# Nanobody designs against maestro heat-like repeat-containing protein family member 7

The starting design was a 117-residue nanobody (VHH) whose three binding loops, CDR1 to CDR3, lay against a largely helical surface of the target. That target was maestro heat-like repeat-containing protein family member 7 from Galliformes, possibly a single domain of it. All structures and binding outcomes were computed, and none was measured experimentally.

Target sequence: MDAVLWYKKGNIKETVHSVLLPLLFHMSDETPSVAQASGEALVACAKFLKWKELKQRAREEYIAAIRRCLLHQDKRTVEGYLWQSLPYLKDSQTSIRCEAVTFISEPNPRVPLWALPWQQ

Starting design: QVQLVESGGGLVQSGDSLRLSCTASGRSIVDMTMGWYRQAPGKRRELVADINMLGSTDYADSVKGRFTISRDNTKDTVYLQMNSLKPEDTAVYYCNAQRIFSEEHYWGKGTQVTVSS

In silico complex, binder last:
């Protein structure tokens, strides 16, 4: 049990990282109870990850600051968040589509140019 | 578990082209960064090219303009088109895969590319 739990802890961290962006977007859910639950879950995820700044911004419900926290991670992590955000561009809720556009469009030197900056 | 199988290596002349393929089994590559590394005898393994889940690519300076990496997620396959080959491109070429939010890398067994003058 203990040895299996130690090995599985790395997989749990990956799973928690994978839900941060969906939770951020659903803080703008048109259903207020979903928006509130999403913010509370994000605080809990930040506590699990021991991510003090994310926890503080999630408690404040400061969406723009939370977005900046995610976008200021390393390049590979930010690429993961950007990939996750793409389906939300066609979400049924306008508020969530707007958050996805804002996330993808926010200036970040780690964000790759989607137009593929190459020359033939 | 992901298994990676490379193909397309061989012996060619300087100036020739080759296309390497790497097919993944066991899991879809849609959420992976895929890459090609190479190792010549007596040298360290080096990154040649990679392509992320968004299709953004990076290349080693020594291959820019000559090599092109691409992916086909419907076939779980990544390609390396190698043009204008030089003898210094001679190496074993390895496919690599890494999932988003993971530190784990999966490696193929490699395919030999030999470029004679």
């Amino acid at each position: 049990m203990d040895a299996v739990l130690w090995y599985k802890k790395g997989n749990i961290k990956e799973t928690v990282h994978s839900v941060l962006l969906p939770l951020l977007f659903h803080m703008s859910d048109e259903t207020p109870s979903v928006a509130q639950a999403s913010g509370e879950a994000l605080v809990a995820c930040a506590k699990f990850l021991k991510w003090k700044e994310l926890k503080q911004r999630a408690r404040e419900e400061y969406i723009a600051a939370i977005r900046r926290c995610l976008l200021h991670q390393d390049k590979r992590t930010v690429e993961g968040y950007l990939w996750q955000s793409l389906p939300y561009l066609k979400d049924s809720q306008t508020s969530i589509r707007c958050e996805a556009v804002t996330f993808i469009s926010e200036p970040n030197p780690r964000v790759p140019l989607w137009a593929l900056p190459w020359q033939q | 578990q992901v298994q990676l199988v490379e193909s397309g290596g061989g012996l060619v002349q300087s100036g020739d082209s080759l296309r390497l393929s790497c097919t993944a089994s066991g899991r879809s590559i849609v959420d992976m960064t895929m890459g090609w590394y190479r190792q010549a005898p007596g040298k360290r393994r080096e990154l040649v090219a990679d392509i992320n889940m968004l299709g953004s690519t990076d290349y080693a300076d020594s291959v820019k303009g000559r090599f092109t990496i691409s992916r086909d997620n419907t076939k779980d396959t990544v390609y390396l088109q190698m043009n204008s080959l030089k003898p210094e491109d001679t190496a074993v070429y390895y496919c690599n895969a890494q999932r988003i939010f993971s530190e784990e890398h999966y490696w193929g067994k490699g395919t030999q590319v030999t470029v004679s003058s």

Residues are numbered sequentially along each chain, not by an antibody scheme. Binder residues Val30, Asp31, Met53, Leu54 and Ile100 gathered around target Trp83. Binder Thr33 and Gln98 hydrogen-bonded to target Arg76, Asn52 to target Glu79, and Ser102 to target Glu14. Binder Phe101 sat among target His17, Ser18, Thr77, Gly80, Tyr81 and Gln84. Every edit was made to the binder, each time on the best design so far, called the current lead.

## 1. Ile100→Tyr

In CDR3, Ile100 rested against target Gly80 and Trp83. With tyrosine there, the design ranked worse than the start and was dropped. The ring kept both contacts and reached target Gln84, but binder Asp31 left target Trp83, Met53 left target Glu79, and Ser102 lost its hydrogen bond. These disturbances may have outweighed the local gain.

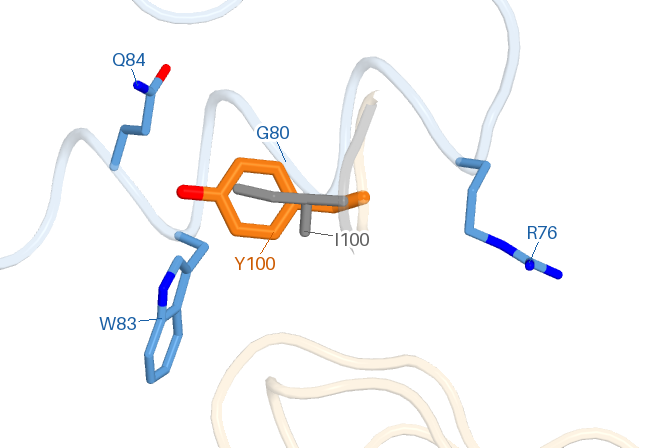
Ile100→Tyr, with the old side chain in gray, the new one in orange, and target Arg76, Gly80, Trp83 and Gln84 in blue. The close-ups each come from a single predicted structure, whose polar contacts are dashed; the discussion ignores those that don't recur across predictions.

## 2. Val30→Ile/Asn52→Ser/Ile100→Tyr

Val30 in CDR1 and Ile100 both touched target Trp83, while Asn52 in CDR2 hydrogen-bonded to target Glu79. Predicted affinity rose, and this design became the current lead. Ser52 kept the bond and touched target Arg76, while binder Ser56 gained a hydrogen bond to target Glu79 and Asp58 a salt bridge to target Arg76. Since Tyr100 alone had ranked worse, one or both accompanying edits probably mattered, perhaps by letting CDR2 settle closer.

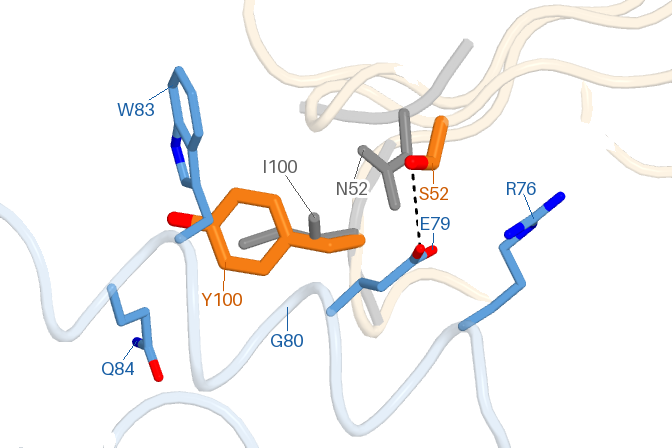
Ile100→Tyr and Asn52→Ser beside target Arg76, Glu79, Gly80, Trp83 and Gln84.

## 3. Ser52→Leu/Gly55→Glu/Ser56→Thr

Within CDR2, Ser52 hydrogen-bonded to target Glu79, Ser56 bonded to target Lys75 and Glu79, and Gly55 grazed target Pro117. The design ranked far worse and was discarded. Leu52 could not offer a side-chain hydrogen bond, and binder Asp58 lost its salt bridge to target Arg76, although new polar contacts formed nearby. Extra bulk, or an added acid near target Glu79, could have been responsible.

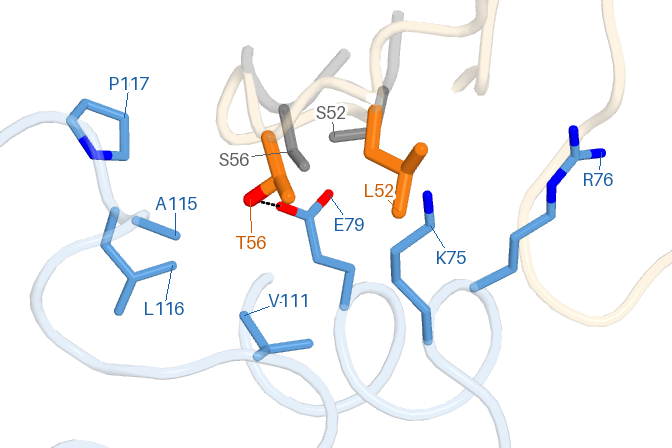
Ser56→Thr and Ser52→Leu with target residues including Lys75, Arg76 and Glu79.

## 4. Thr33→Ile

In the current lead, Thr33 of CDR1 only brushed target Arg76. Isoleucine made the design more likely to bind, by the model, and was carried forward. It lay more closely against that arginine, with no other contact changes. Arginine has a hydrocarbon stem beneath its charged tip, so a larger nonpolar neighbor plausibly improved the fit.

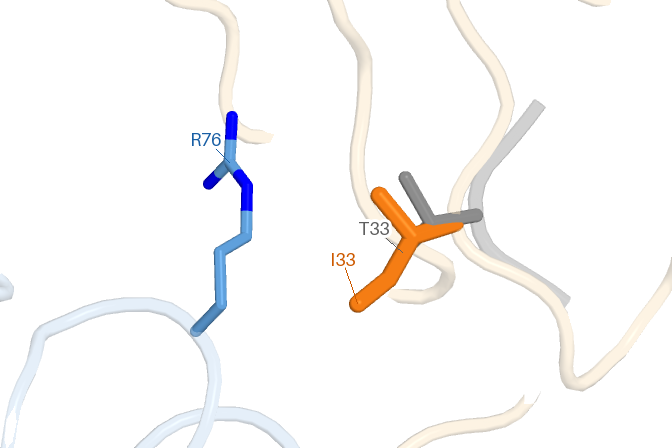
Thr33→Ile next to target Arg76.

## 5. Arg99→Asn

Arg99 in CDR3 formed a salt bridge with target Glu14. Predicted affinity fell with asparagine, so arginine stayed. Asn99 still hydrogen-bonded to the glutamate, while binder Phe101 lost contact with target Gly80. A short, neutral amide was probably a poorer partner for this acid than a long, positive side chain.

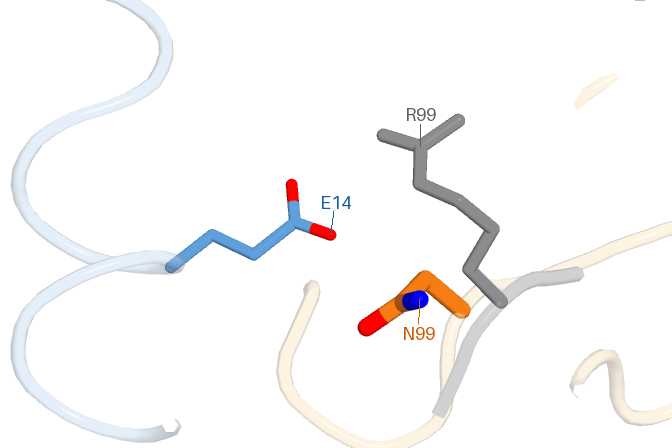
Arg99→Asn next to target Glu14.

## 6. Arg99→Lys

The same arginine, paired with target Glu14, was next exchanged for lysine. The design ranked about the same, and the current lead was retained. Lys99 made only marginal contact with the glutamate. Taken with the asparagine result, this suggested that a nearby positive charge mattered more than a particular salt bridge.

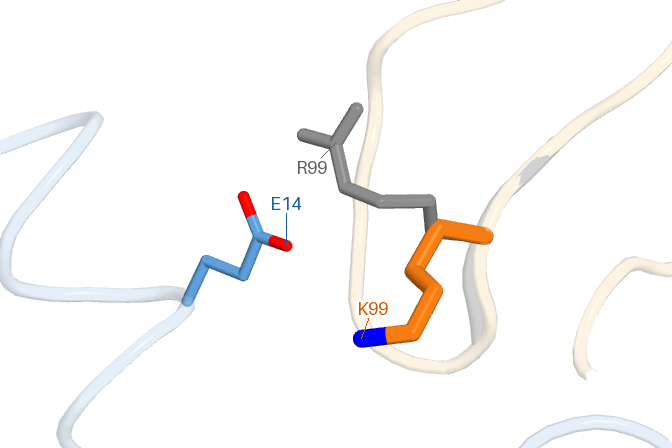
Arg99→Lys next to target Glu14.

## 7. Phe101→Ser

Phe101 in CDR3 spanned two helical stretches of the target, touching His17 and Ser18 on one and Thr77, Gly80, Tyr81 and Gln84 on the other. Predicted affinity fell sharply, and the edit was dropped. Ser101 reached only target His17, and binder Tyr100 came away from target Trp83 and Gln84. Removing the ring probably left this pocket underfilled and unsettled the loop.

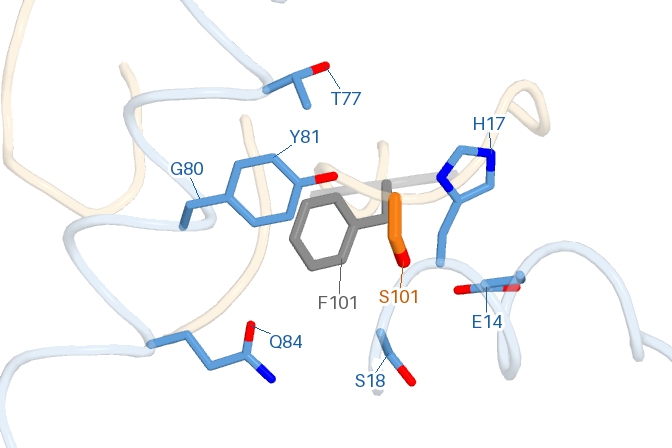
Phe101→Ser among target Glu14, His17, Ser18, Thr77, Gly80, Tyr81 and Gln84.

## 8. Ser102→Val

Ser102 in CDR3 lay against target Glu14. The valine design was less likely to bind, by the model, and was not kept. Val102 touched the same residue, so the contacts did not explain the result. A small hydroxyl-bearing side chain may simply suit a charged neighbor better.

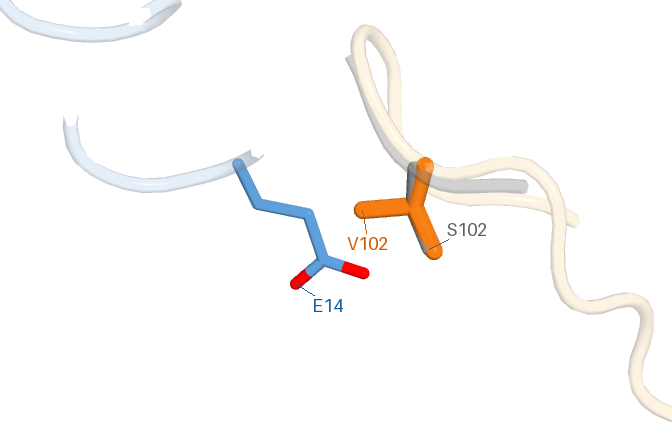
Ser102→Val beside target Glu14.

## 9. Arg99→Lys/Phe101→Tyr/Ser102→Thr

Arg99 and Ser102 both met target Glu14, on either side of Phe101 in its pocket. The design ranked far worse, leaving the current lead in place. Lys99 formed the salt bridge, but Tyr101 touched only target Glu14, His17 and Ser18, and binder Tyr100 left target Trp83. Lysine alone had been neutral, so the tyrosine hydroxyl may have fitted poorly, although Thr102 could also have contributed.

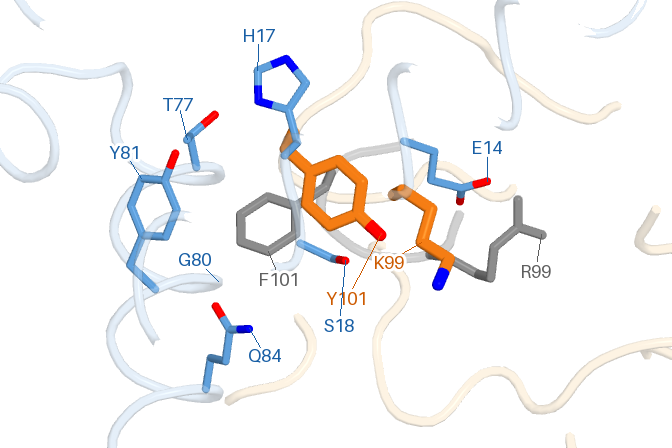
Phe101→Tyr and Arg99→Lys with target residues including Glu14, His17, Ser18 and Tyr81.

## 10. Ser52→Tyr/Leu54→Pro/Tyr100→Arg

Ser52 met target Arg76 and Glu79, Leu54 lay against target Glu79, Leu82, Trp83 and Leu116, and Tyr100 covered target Gly80, Trp83 and Gln84. The design was far less likely to bind, by the model, and was discarded. It could not be placed reliably on the target, so its contacts offered no explanation. Crowding at position 52 and poorer packing around target Trp83 were both possible.

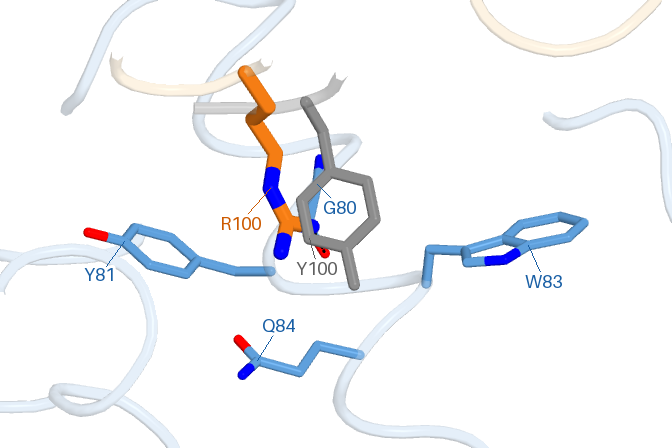
Tyr100→Arg with target Gly80, Tyr81, Trp83 and Gln84.

## 11. Asp50→Ser/Met53→Leu/Phe101→Val

Asp50 formed a salt bridge with target Arg76, Met53 touched target Glu79 and Trp83, and Phe101 filled its pocket. Predicted affinity fell steeply, and none of the edits was kept. Again, no dependable binding arrangement emerged. Loss of the ring was a plausible cause, given design 7, but could not be separated from the CDR2 edits.

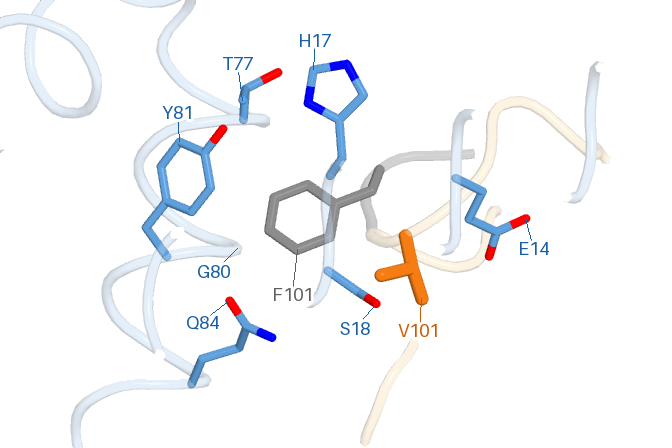
Phe101→Val, laid onto the earlier design's pose, with target residues including His17, Thr77, Tyr81 and Gln84.

## 12. Ile30→Leu/Arg99→Asn/Ser102→Thr

Ile30 touched target Trp83, while Arg99 and Ser102 engaged target Glu14. This design ranked far worse and was set aside. Each new residue kept its partner, but the binder shifted: its Arg27 now paired with target Glu14, Tyr100 left target Trp83, and Leu54 left target Leu82. Asn99 had been unfavorable alone and probably accounted for part of the loss.

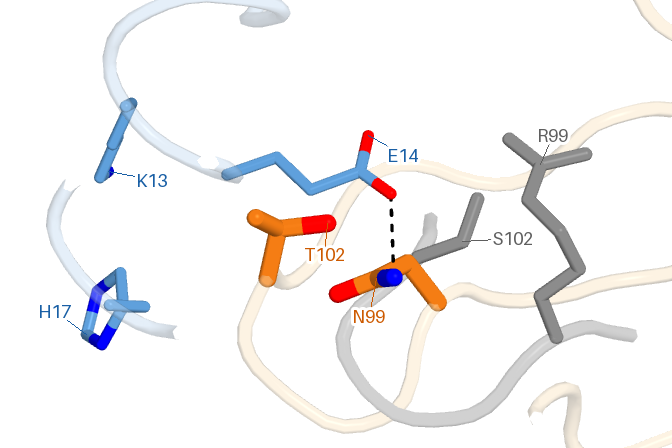
Arg99→Asn and Ser102→Thr near target Lys13, Glu14 and His17.

## 13. Met53→Pro

Met53 in CDR2 lay across target Glu79 and Trp83. Predicted affinity rose with proline, and this design became the current lead. Pro53 kept the tryptophan contact, while target Arg76 gained hydrogen bonds from binder Ser56 and a contact with binder Tyr100. Some packing was lost, including that of Ile30 against target Trp83. Proline restricts the backbone and may have held CDR2 in a shape suited to the new bonds.

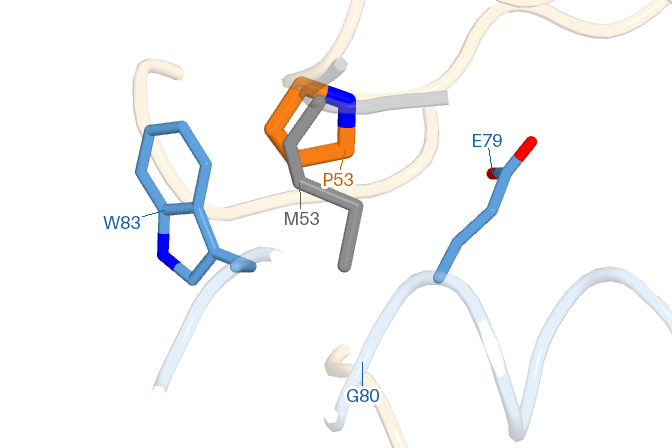
Met53→Pro beside target Glu79, Gly80 and Trp83.

## 14. Phe101→Gln

Phe101 now touched target Glu14 as well as its earlier pocket partners. With glutamine, the design was far less likely to bind, by the model, so phenylalanine stayed. Gln101 touched target His17 and Ser18 and hydrogen-bonded to target Gln84, but lost target Glu14, Thr77, Gly80 and Tyr81. A polar bond apparently could not replace the broad face of the ring.

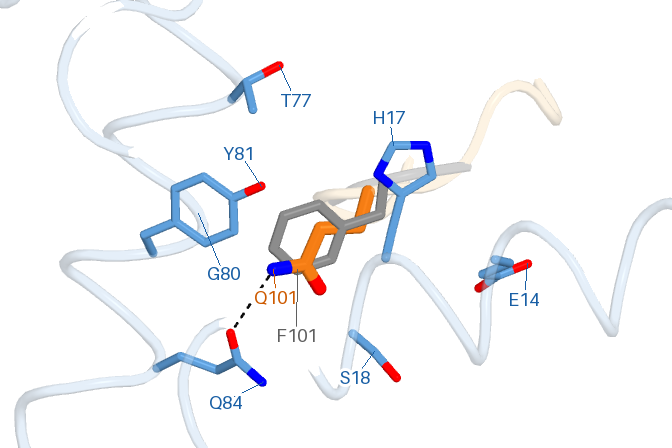
Phe101→Gln among target Glu14, His17, Ser18, Thr77, Gly80, Tyr81 and Gln84.

## 15. Leu54→Asp

Leu54 in CDR2 nestled among target Glu79, Trp83 and Leu116. The design ranked far worse and was dropped. Asp54 touched target Trp83 and Pro117 but brought a negative charge close to target Glu79. Binder Ser52 lost its bond to that glutamate, and binder Asp31 and Pro53 left the tryptophan. Charge repulsion and lost nonpolar surface were the likely causes.

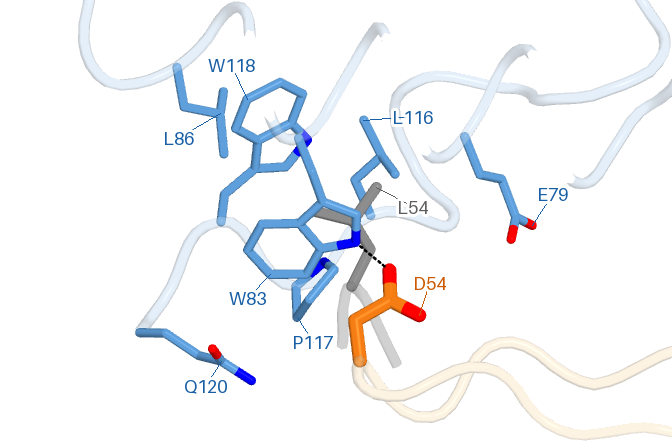
Leu54→Asp with target residues including Glu79, Trp83, Leu116 and Pro117.

## 16. Pro53→Val

Pro53 rested on target Trp83. Predicted affinity fell with valine, and proline was retained. Val53 still touched the tryptophan, but binder Ser56 lost a hydrogen bond to target Arg76. Because methionine, valine and proline all reached the tryptophan, proline's advantage more likely came from loop shape than from that contact.

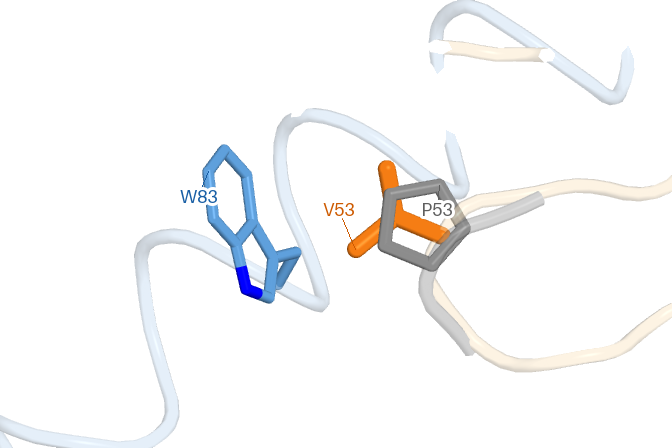
Pro53→Val against target Trp83.

## 17. Ile33→Trp/Pro53→Phe/Asp58→Trp

Ile33 touched target Arg76, Pro53 touched target Trp83, and Asp58 formed salt bridges with target Lys75 and Arg76. The design ranked far worse, and the current lead stood. Trp33 and Phe53 reached more of the target, but Trp58 found no stable partner, and binder Ser56 lost its bonds to target Arg76. The added aromatic surface apparently did not compensate for the broken polar network.

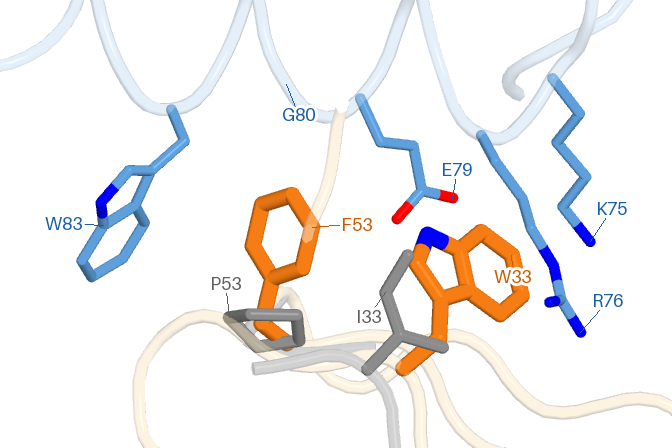
Pro53→Phe and Ile33→Trp with target Lys75, Arg76, Glu79, Gly80 and Trp83.

## 18. Ser52→Gly/Ser56→Thr/Asp58→Ser

Ser52, Ser56 and Asp58 together tied CDR2 to target Lys75, Arg76 and Glu79. The design was less likely to bind, by the model, and was not kept. Gly52 lost the hydrogen bond to target Glu79, Thr56 lost that to target Lys75, and Ser58 offered a hydrogen bond in place of salt bridges. The thinner network probably explained the decline, though no single edit could be blamed.

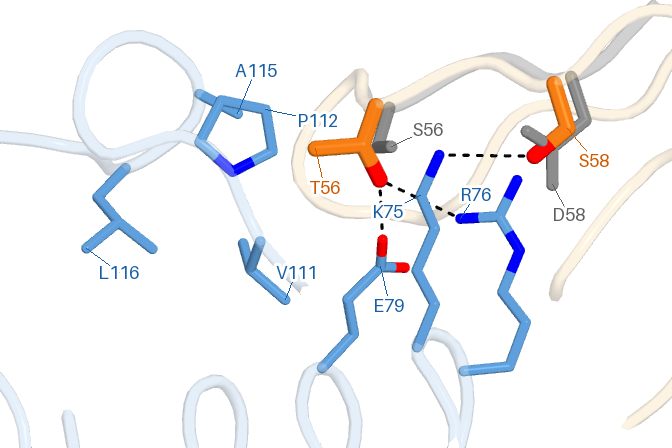
Ser56→Thr and Asp58→Ser with target residues including Lys75, Arg76 and Glu79.

## 19. Ile30→Val

This edit restored the starting residue at position 30, where isoleucine now only skimmed target Trp83. Predicted affinity was essentially unchanged, and the current lead kept Ile30. Valine made similarly faint contact, suggesting that the extra carbon of isoleucine mattered little in this setting.

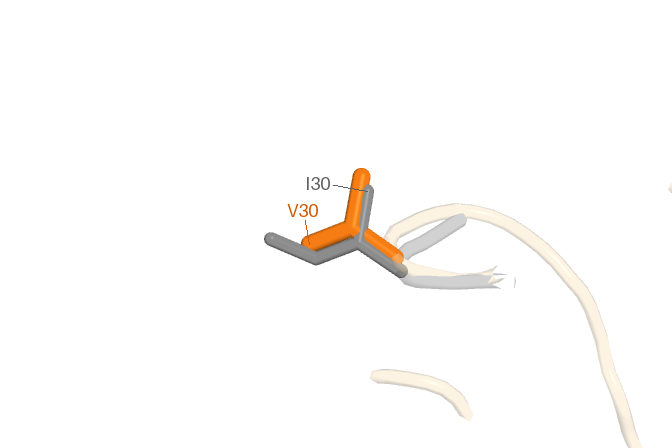
Ile30→Val, with no target residue close enough to be drawn.

## The resulting design and what the target favors

Design 13 was the best overall, carrying Val30→Ile/Thr33→Ile/Asn52→Ser/Met53→Pro/Ile100→Tyr. It ranked far better than the start, and its interface was predicted with confidence.

Final sequence: QVQLVESGGGLVQSGDSLRLSCTASGRSIIDMIMGWYRQAPGKRRELVADISPLGSTDYADSVKGRFTISRDNTKDTVYLQMNSLKPEDTAVYYCNAQRYFSEEHYWGKGTQVTVSS

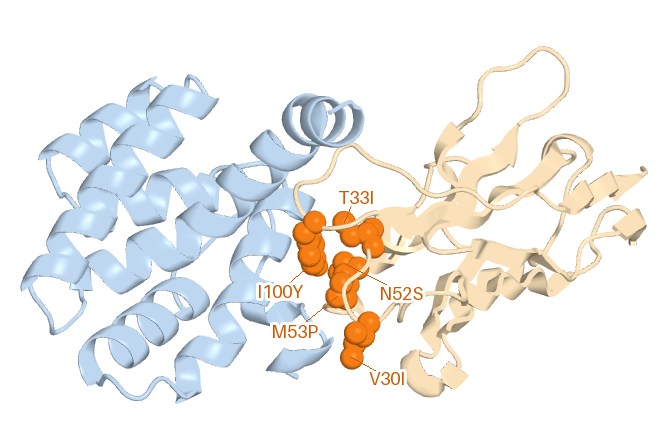
The whole final complex, with the target in pale blue, the binder in pale orange, and side chains that differ from the start as orange spheres.

The predictions favored phenylalanine at binder position 101, between the target helices bearing His17 and Tyr81. Serine and glutamine each ranked far worse, as did combinations containing tyrosine or valine. Around target Trp83, they favored nonpolar Leu54 and conformationally restricted Pro53. Binder Asp31 and Tyr100 also lined this patch, although tyrosine was never shown to help alone.

At target Lys75, Arg76 and Glu79, the favored binder had small hydrogen-bonding serines at 52 and 56, aspartates at 50 and 58 for salt bridges, and nonpolar Ile33 against the arginine. Near target Glu14, the predictions preferred arginine or lysine at 99 and a small polar residue at 102, while binder Glu103 paired with target Lys13. Position 30 accepted valine or isoleucine. The changes to avoid, by these predictions, were replacing the ring at 101, placing an acid at 54, removing the positive charge at 99, and trading the CDR2 polar network for bulk.